Our starting design is a nanobody, modelled against a DUF5076 domain-containing protein from Rhodopirellula sp.

Target sequence: MTDHRKQLPRPDRVEKDEYAVEMIRGWIAERGLACSLNLGHWHHNSKLDERHAWGVMMADLARQIAIQLEAVTEQDPKESLKVLVEAMLSELGNDGSSATGNETPADPT

Starting nanobody: QVQLVETGGGLVQAGGSLRLSCATSGFTFRYSIMGWYRQAPGKERELVASINDIGSTEYADSVKGRFTISRDNAKNTISLEMNSLKPDDTAVYYCNIEFIYRPGRSNWGQGTQVTVSS

Here is the predicted structure of the unmutated complex.
Amino acid sequence: MTDHRKQLPRPDRVEKDEYAVEMIRGWIAERGLACSLNLGHWHHNSKLDERHAWGVMMADLARQIAIQLEAVTEQDPKESLKVLVEAMLSELGNDGSSATGNETPADPT
Amino acid sequence: QVQLVETGGGLVQAGGSLRLSCATSGFTFRYSIMGWYRQAPGKERELVASINDIGSTEYADSVKGRFTISRDNAKNTISLEMNSLKPDDTAVYYCNIEFIYRPGRSNWGQGTQVTVSS
Repeated sequence: MTDHRKQLPRPDRVEKDEYAVEMIRGWIAERGLACSLNLGHWHHNSKLDERHAWGVMMADLARQIAIQLEAVTEQDPKESLKVLVEAMLSELGNDGSSATGNETPADPT
Repeated sequence: QVQLVETGGGLVQAGGSLRLSCATSGFTFRYSIMGWYRQAPGKERELVASINDIGSTEYADSVKGRFTISRDNAKNTISLEMNSLKPDDTAVYYCNIEFIYRPGRSNWGQGTQVTVSS
């Protein structure tokens, strides 16, 4: 029995925009997230700080996930976004929080 | 169609203040980085100040502590408050917006003249 690796189709908007650029390709592989990233896209083509541009694009992705989840889970997109953002901030904060703290990831709202 | 209109330029004595404003239409600030640039005669256009869509700012060293960039998302405007003006600040000041999903495609206003006399 041969398993096919699941690969997502290109979004319809890519087929309609001759200037479309792939920025991220992400897989779950070897028990983790494996990514190809188009680094330098803003650094080489604009005056933008690429770190800020990636941050803006990540926020856009989070919103798209929250919106599209409704068709799958029937959950409210605003609530899904809140859950998603809180989980993300908790994970990022825990990487830097360290050896001994009982640091609770709090929503800074 | 994006349109940018700068206002607030003029003639001012050294040590004085001006407030520039950039009205935008046909554009939202989401996913954008906005800025003020200036160009003196015979020089290249240089960044003065920028602000991104979450409010983070950057300033040229020559204006730090004297200039403040701000934005008003409800009115679709960005502003530059200029204090302690020097003759070296004399230039045409341009508003600029760059959308992150089309890098290198900046939108520029027509510019407003700032002249600082000794």

Residues are numbered sequentially along each chain, without an antibody numbering scheme. Nothing here is measured: every structure and outcome is a computed prediction.

The nanobody leans mainly on CDR3. Its I100 lies among the target's W42, L48, A53, V56 and M57, with a backbone hydrogen bond to W42. Next along, Y101 hydrogen-bonds to the target's D60, R102 forms a salt bridge with D17, P103 rests against H41 and W42, and G104 pairs backbones with N45. From CDR1, Y31 reaches the target's V56 and D60, and I33 meets L48.

## Mutant 1: I100L, Y101M

We begin in the nanobody's CDR3, with I100 in its hydrophobic patch and Y101 against the target's M57 and D60. This mutant underperforms the start in silico, and no reliable pose emerges. Methionine lacks tyrosine's hydroxyl and leucine branches differently from isoleucine, so either could be responsible.

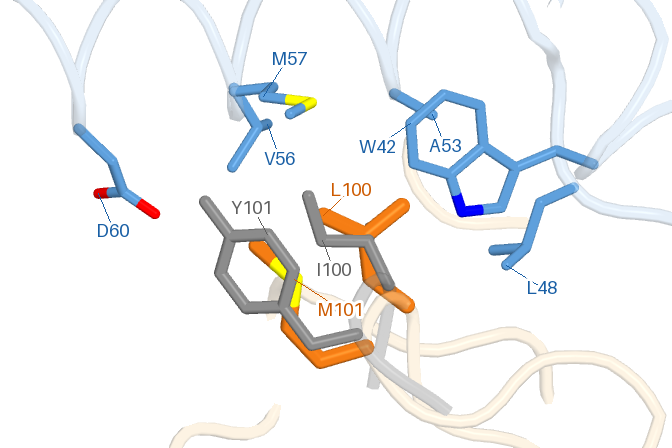
I100L and Y101M near the target's W42, M57 and D60, with old side chains gray, new ones orange and target residues blue. In every panel, a dashed line is a polar contact in that particular model; some don't hold up in repeat predictions, and the text doesn't count them.

## Mutant 2: I100E

Now only I100 changes, between the target's W42, L48 and V56. Predicted binding is reduced, and the model cannot place the nanobody with confidence. Burying a carboxylate among nonpolar side chains is probably too costly.

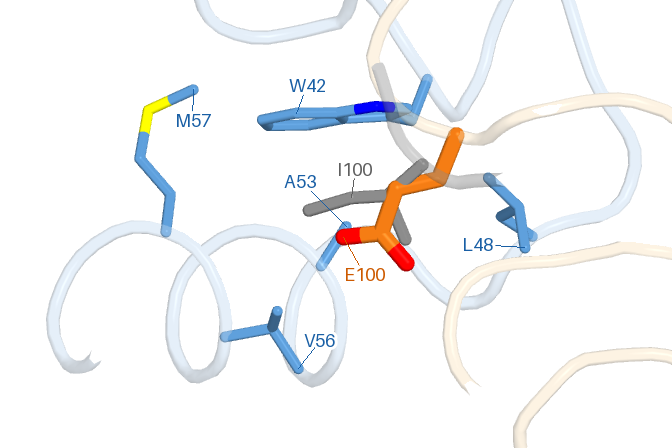
I100E with the target's W42, L48, A53, V56 and M57.

## Mutant 3: Y31I, I100V

Here the I100 replacement accompanies one at Y31, which touches the target's V56 and hydrogen-bonds to D60. Predicted binding is essentially unchanged, so we keep the start. I31 holds V56 but loses D60, while V100 gives up only M57. Those lost contacts seem dispensable in this combination.

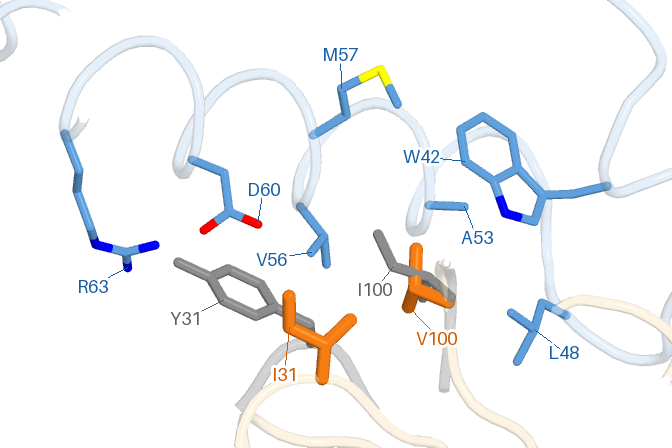
Y31I and I100V near the target's W42, V56 and D60.

## Mutant 4: I100G, R102K

These replacements affect I100's hydrophobic contacts and R102's salt bridge to the target's D17. The mutant is predicted to bind more weakly, with no dependable pose. Glycine would leave the patch uncovered and loosen the loop, though lysine's shorter reach may also matter.

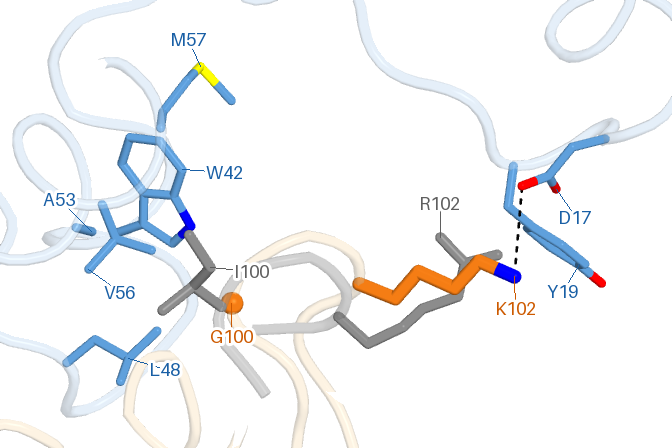
I100G and R102K near the target's D17, W42 and V56.

## Mutant 5: I100R, P103N

Both I100 and P103 touch the target's W42, and P103 also meets H41. Replacing them is predicted to be harmful, and the docking becomes uncertain. A charge in the nonpolar patch, the loss of proline's rigidity, or both could explain it.

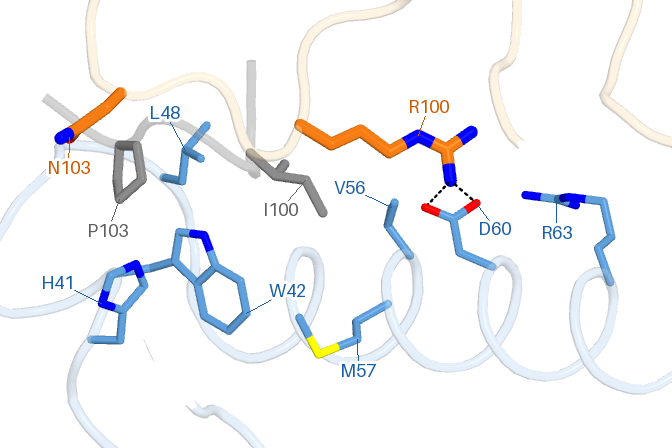
I100R and P103N near the target's H41, W42 and L48.

## Mutant 6: Y101D, R102H

Y101 and R102 each engage a target aspartate, D60 and D17 respectively. This pair underperforms in silico and yields no trustworthy pose. Plausibly, D101 repels D60, while mostly neutral histidine makes a poor partner for D17.

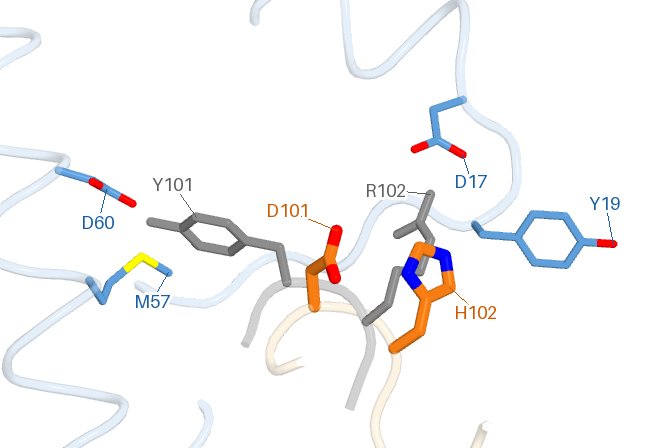
Y101D and R102H with the target's D17, Y19, M57 and D60.

## Mutant 7: Y101D

Let's take Y101D alone, removing the ring beside the target's M57 and D60. Predicted binding is reduced, again without a settled pose. So this replacement does damage even with R102 intact, perhaps through lost packing as well as repulsion.

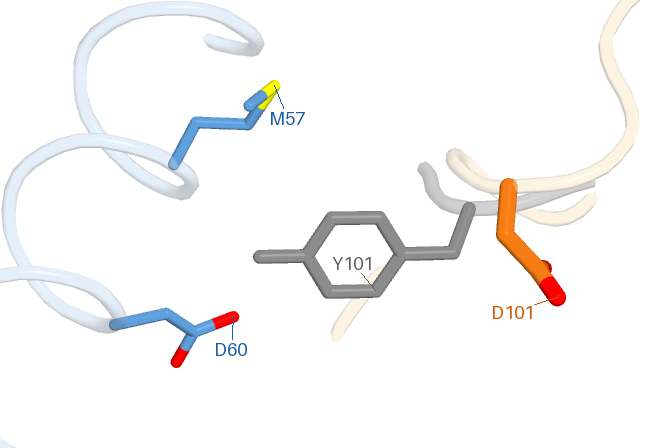
Y101D with the target's M57 and D60.

## Mutant 8: Y101L

What about leucine at that same contact with the target's M57 and D60? It too is predicted to be harmful, leaving the placement unresolved. Hydrophobicity is apparently insufficient: the site seems to need tyrosine's ring, its hydroxyl, or both.

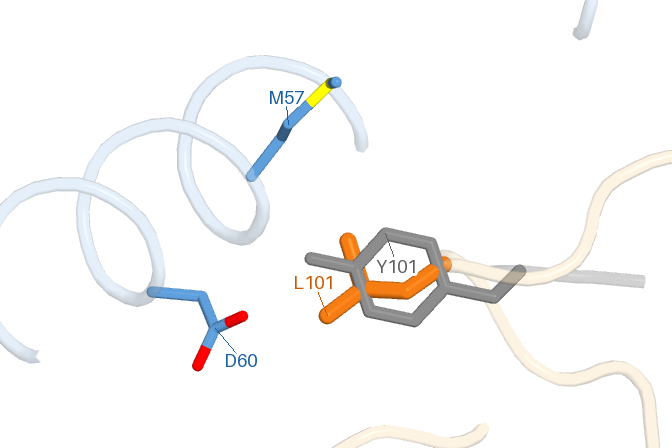
Y101L with the target's M57 and D60.

## Mutant 9: G104E

G104 makes a backbone-to-backbone hydrogen bond with the target's N45. The replacement is predicted to be harmless but brings no gain, so the start stays. The pose moves: E104 has no stable partner, P103 leaves the target's H41 and W42, and the nanobody's W108 finds K47, which may compensate.

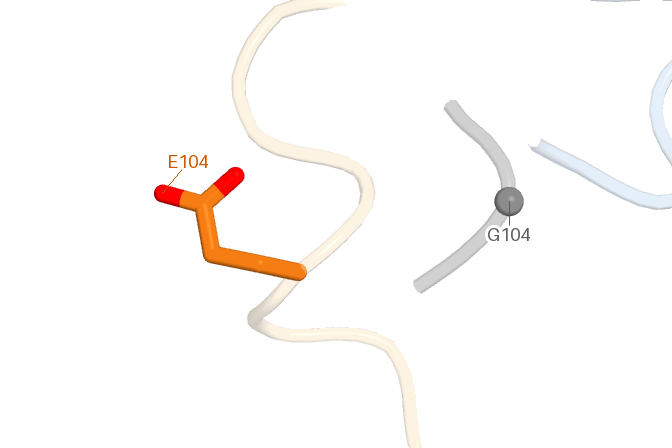
G104E, with the old binder laid onto the new pose and no target residue close enough to draw.

## Mutant 10: S56R

The nanobody's S56, in CDR2, makes no consistent contact with the target. With arginine there, predicted binding is improved, and this becomes the best design so far. R56 has no lasting partner either, although P103 now touches the target's N45. The contacts offer no clear explanation.

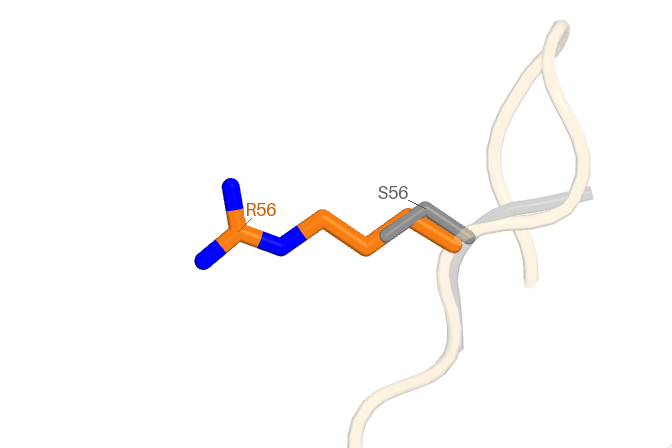
S56R, with the old binder laid onto the new pose and no target residue within drawing range.

## Mutant 11: I100V

With S56R in place, I100 touches the target's W42, L48, A53 and V56. Trimming it to valine underperforms the best design so far in silico. V100 loses V56, while the nanobody's D53 and I54 lose contacts around the target's L48 and D49. The smaller side chain may support this arrangement less well.

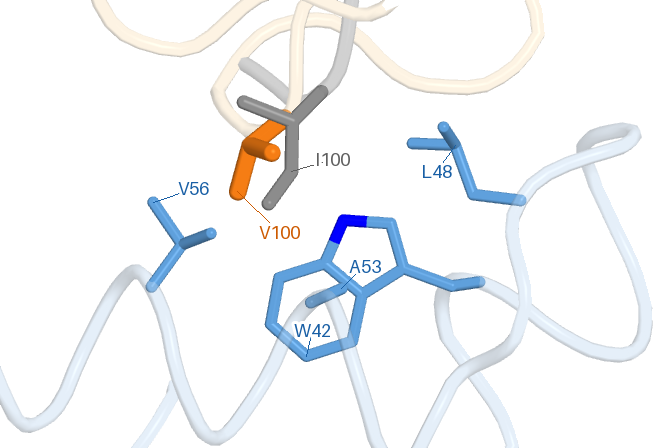
I100V with the target's W42, L48, A53 and V56.

## Mutant 12: I33L, I100V

The same trim now accompanies a replacement at CDR1's I33, which currently touches the target's K47. This mutant is predicted to bind more tightly, and both replacements carry forward. L33 spans the target's K47 and L48, while V100 keeps W42 and A53. The nanobody's N52 gains a hydrogen bond to K47's backbone, and E98 gains one to S46. Only I33L separates this mutant from the previous one, so leucine makes the difference here, perhaps by covering L48 as valine withdraws.

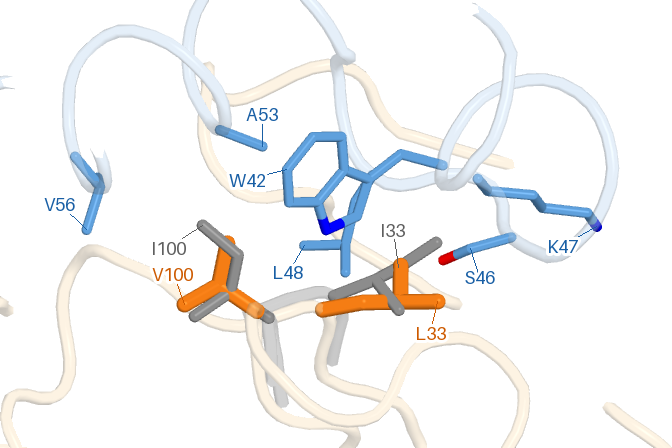
I33L and I100V near the target's W42, K47, L48 and A53.

## Mutant 13: E58W, P103K

In the best design so far, E58 forms a salt bridge with the target's K47, and P103 lies against H41 and W42. Predicted binding is reduced. W58 still touches K47 but cannot pair with its charge, and K103 turns to the backbone of the target's Y19. The R102 salt bridge and G104 hydrogen bond also disappear, suggesting disruption at both sites.

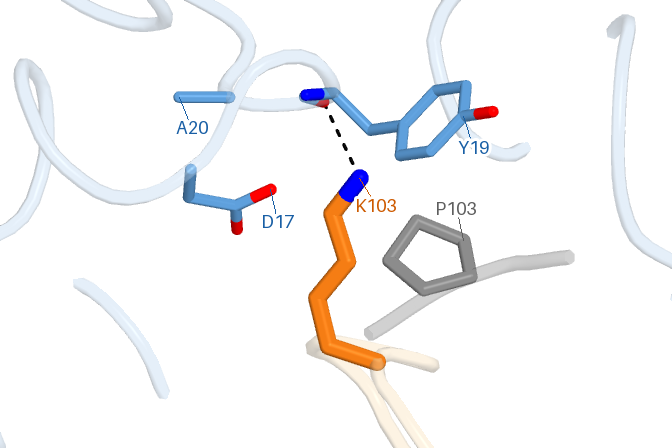
P103K near the target's D17, Y19 and A20, with the old binder laid onto the new pose.

## Mutant 14: S32V, I54H

S32 grazes the target's L48, while I54 rests against D49 and H52. The mutant is predicted to bind more weakly. The nanobody repositions, V32 makes no regular contact, and H54 retains only H52. With N52's hydrogen bond also gone, a looser CDR2 fit is plausible, though we cannot single out either replacement.

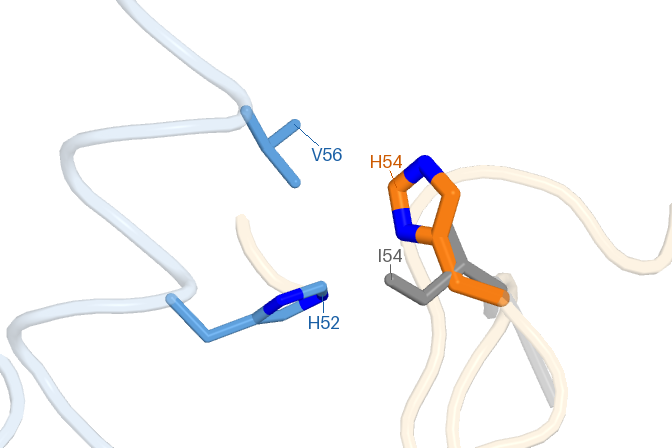
I54H near the target's H52 and V56, with the old binder laid onto the new pose.

## Mutant 15: D53E, E58R

The nanobody's D53 touches the target's L48 and hydrogen-bonds to H52 and the D49 backbone; E58 pairs with K47. Predicted binding is sharply reduced. In a shifted pose, E53 merely touches H52 and R58 disengages. Glutamate is probably too long for those hydrogen bonds, and arginine would repel K47, but their shares are unknown.

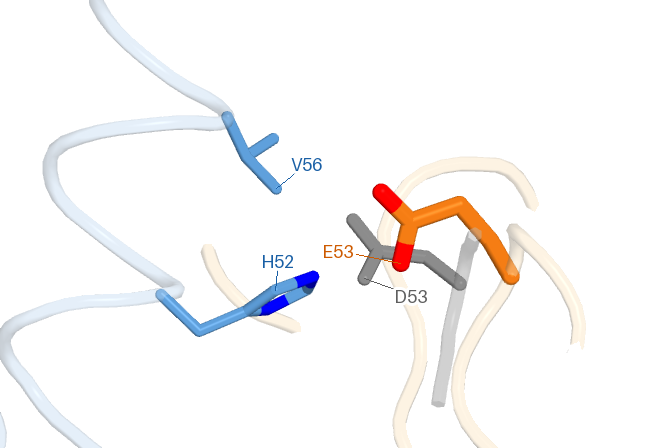
D53E near the target's H52 and V56, with the old binder laid onto the new pose.

## Mutant 16: I54Y, Y101R

I54 sits by the target's D49 and H52, and Y101 by M57 and D60. This combination underperforms badly in silico, with no credible pose. Arginine might seem a natural partner for D60, but losing tyrosine has been costly before. Extra bulk at 54 may contribute too.

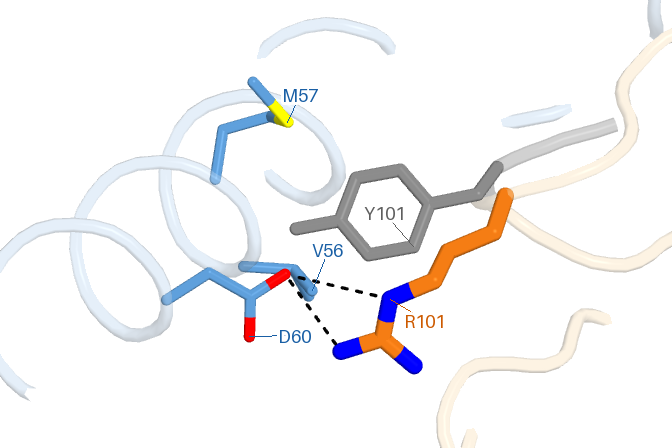
Y101R with the target's V56, M57 and D60.

## Mutant 17: L33Y

L33 bridges the target's K47 and L48. Tyrosine here is predicted to be harmful. Y33 touches only K47, and the nanobody loses E58's salt bridge, N52's hydrogen bond and E98's bond to S46, although E98 finds K47's backbone. The ring probably crowds this target loop.

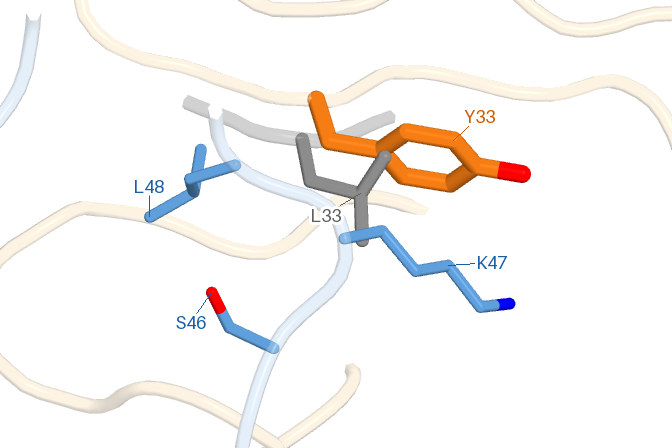
L33Y with the target's S46, K47 and L48.

## Mutant 18: R30K, Y31N

In CDR1, R30 only brushes the target's H52, while Y31 now lies against H52 and V56. The pair outperforms the best design so far in silico, and we keep both. K30 has no persistent contact, and N31 touches the same residues as tyrosine. Smaller side chains may fit more easily, but the contacts do not explain the gain or assign the credit.

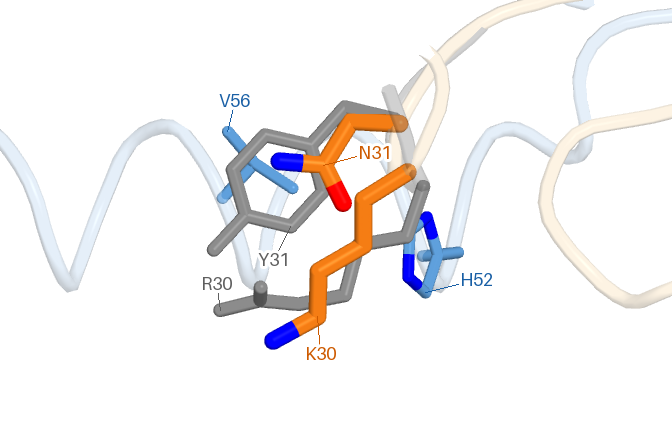
R30K and Y31N near the target's H52 and V56.

## Mutant 19: D53Y, R105L

The nanobody's D53 hydrogen-bonds to the target's D49 backbone and H52, whereas R105 just skims Y19. This mutant is predicted to bind much more weakly. Y53 touches H52 without either hydrogen bond, L105 stays clear of the target, and neighbors N52 and I54 lose their contacts. Disruption of CDR2 seems the likelier cause, though neither replacement is isolated.

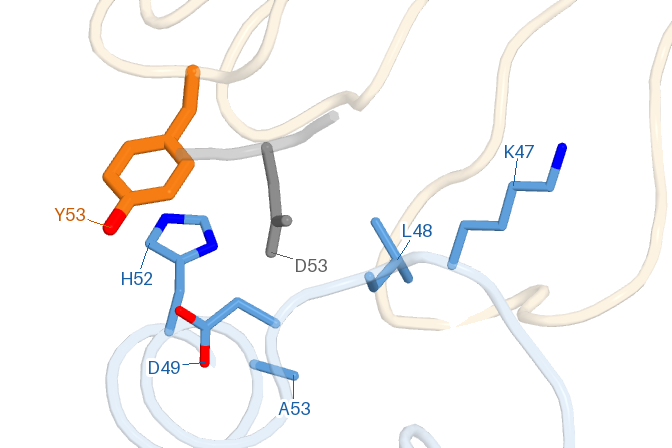
D53Y with the target's K47, L48, D49, H52 and A53.

## The resulting design

The best design overall is mutant 18, carrying R30K, Y31N, I33L, S56R and I100V. It far outperforms the start in silico, although confidence in its modelled interface is only moderate.

Final sequence: QVQLVETGGGLVQAGGSLRLSCATSGFTFKNSLMGWYRQAPGKERELVASINDIGRTEYADSVKGRFTISRDNAKNTISLEMNSLKPDDTAVYYCNIEFVYRPGRSNWGQGTQVTVSS

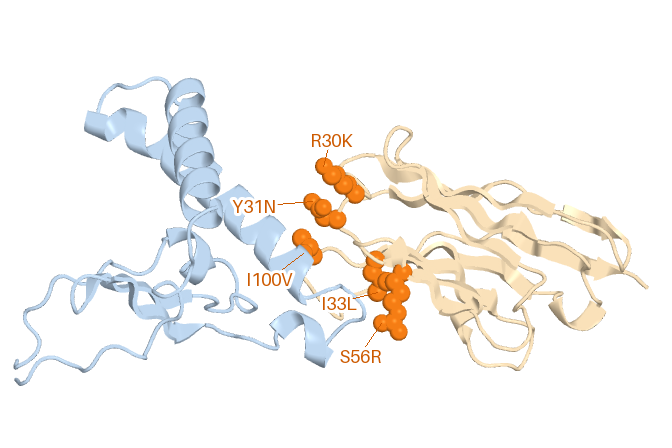
The final complex, with the target pale blue, the binder pale orange and side chains that differ from the start as orange spheres.

So what does this target want? In CDR3, the predictions favor a branched hydrophobic residue at 100 beside the target's W42 and A53: isoleucine, or valine together with L33. They favor tyrosine at 101 against M57 and D60. R102 and P103 stay too, though they are only ever replaced in pairs of changes.

Around the target's loop from S46 to D49, they favor leucine at 33, a short carboxylate at 53, isoleucine at 54 and glutamate at 58 facing K47, with the evidence for the last three coming from double mutants. R56 and the K30/N31 pair are favored for unclear reasons.

The predictions argue against charge at 100, losing tyrosine at 101, a bulky ring at 33, and combinations that break the nanobody's D53 hydrogen bonds or its salt bridge to the target's K47.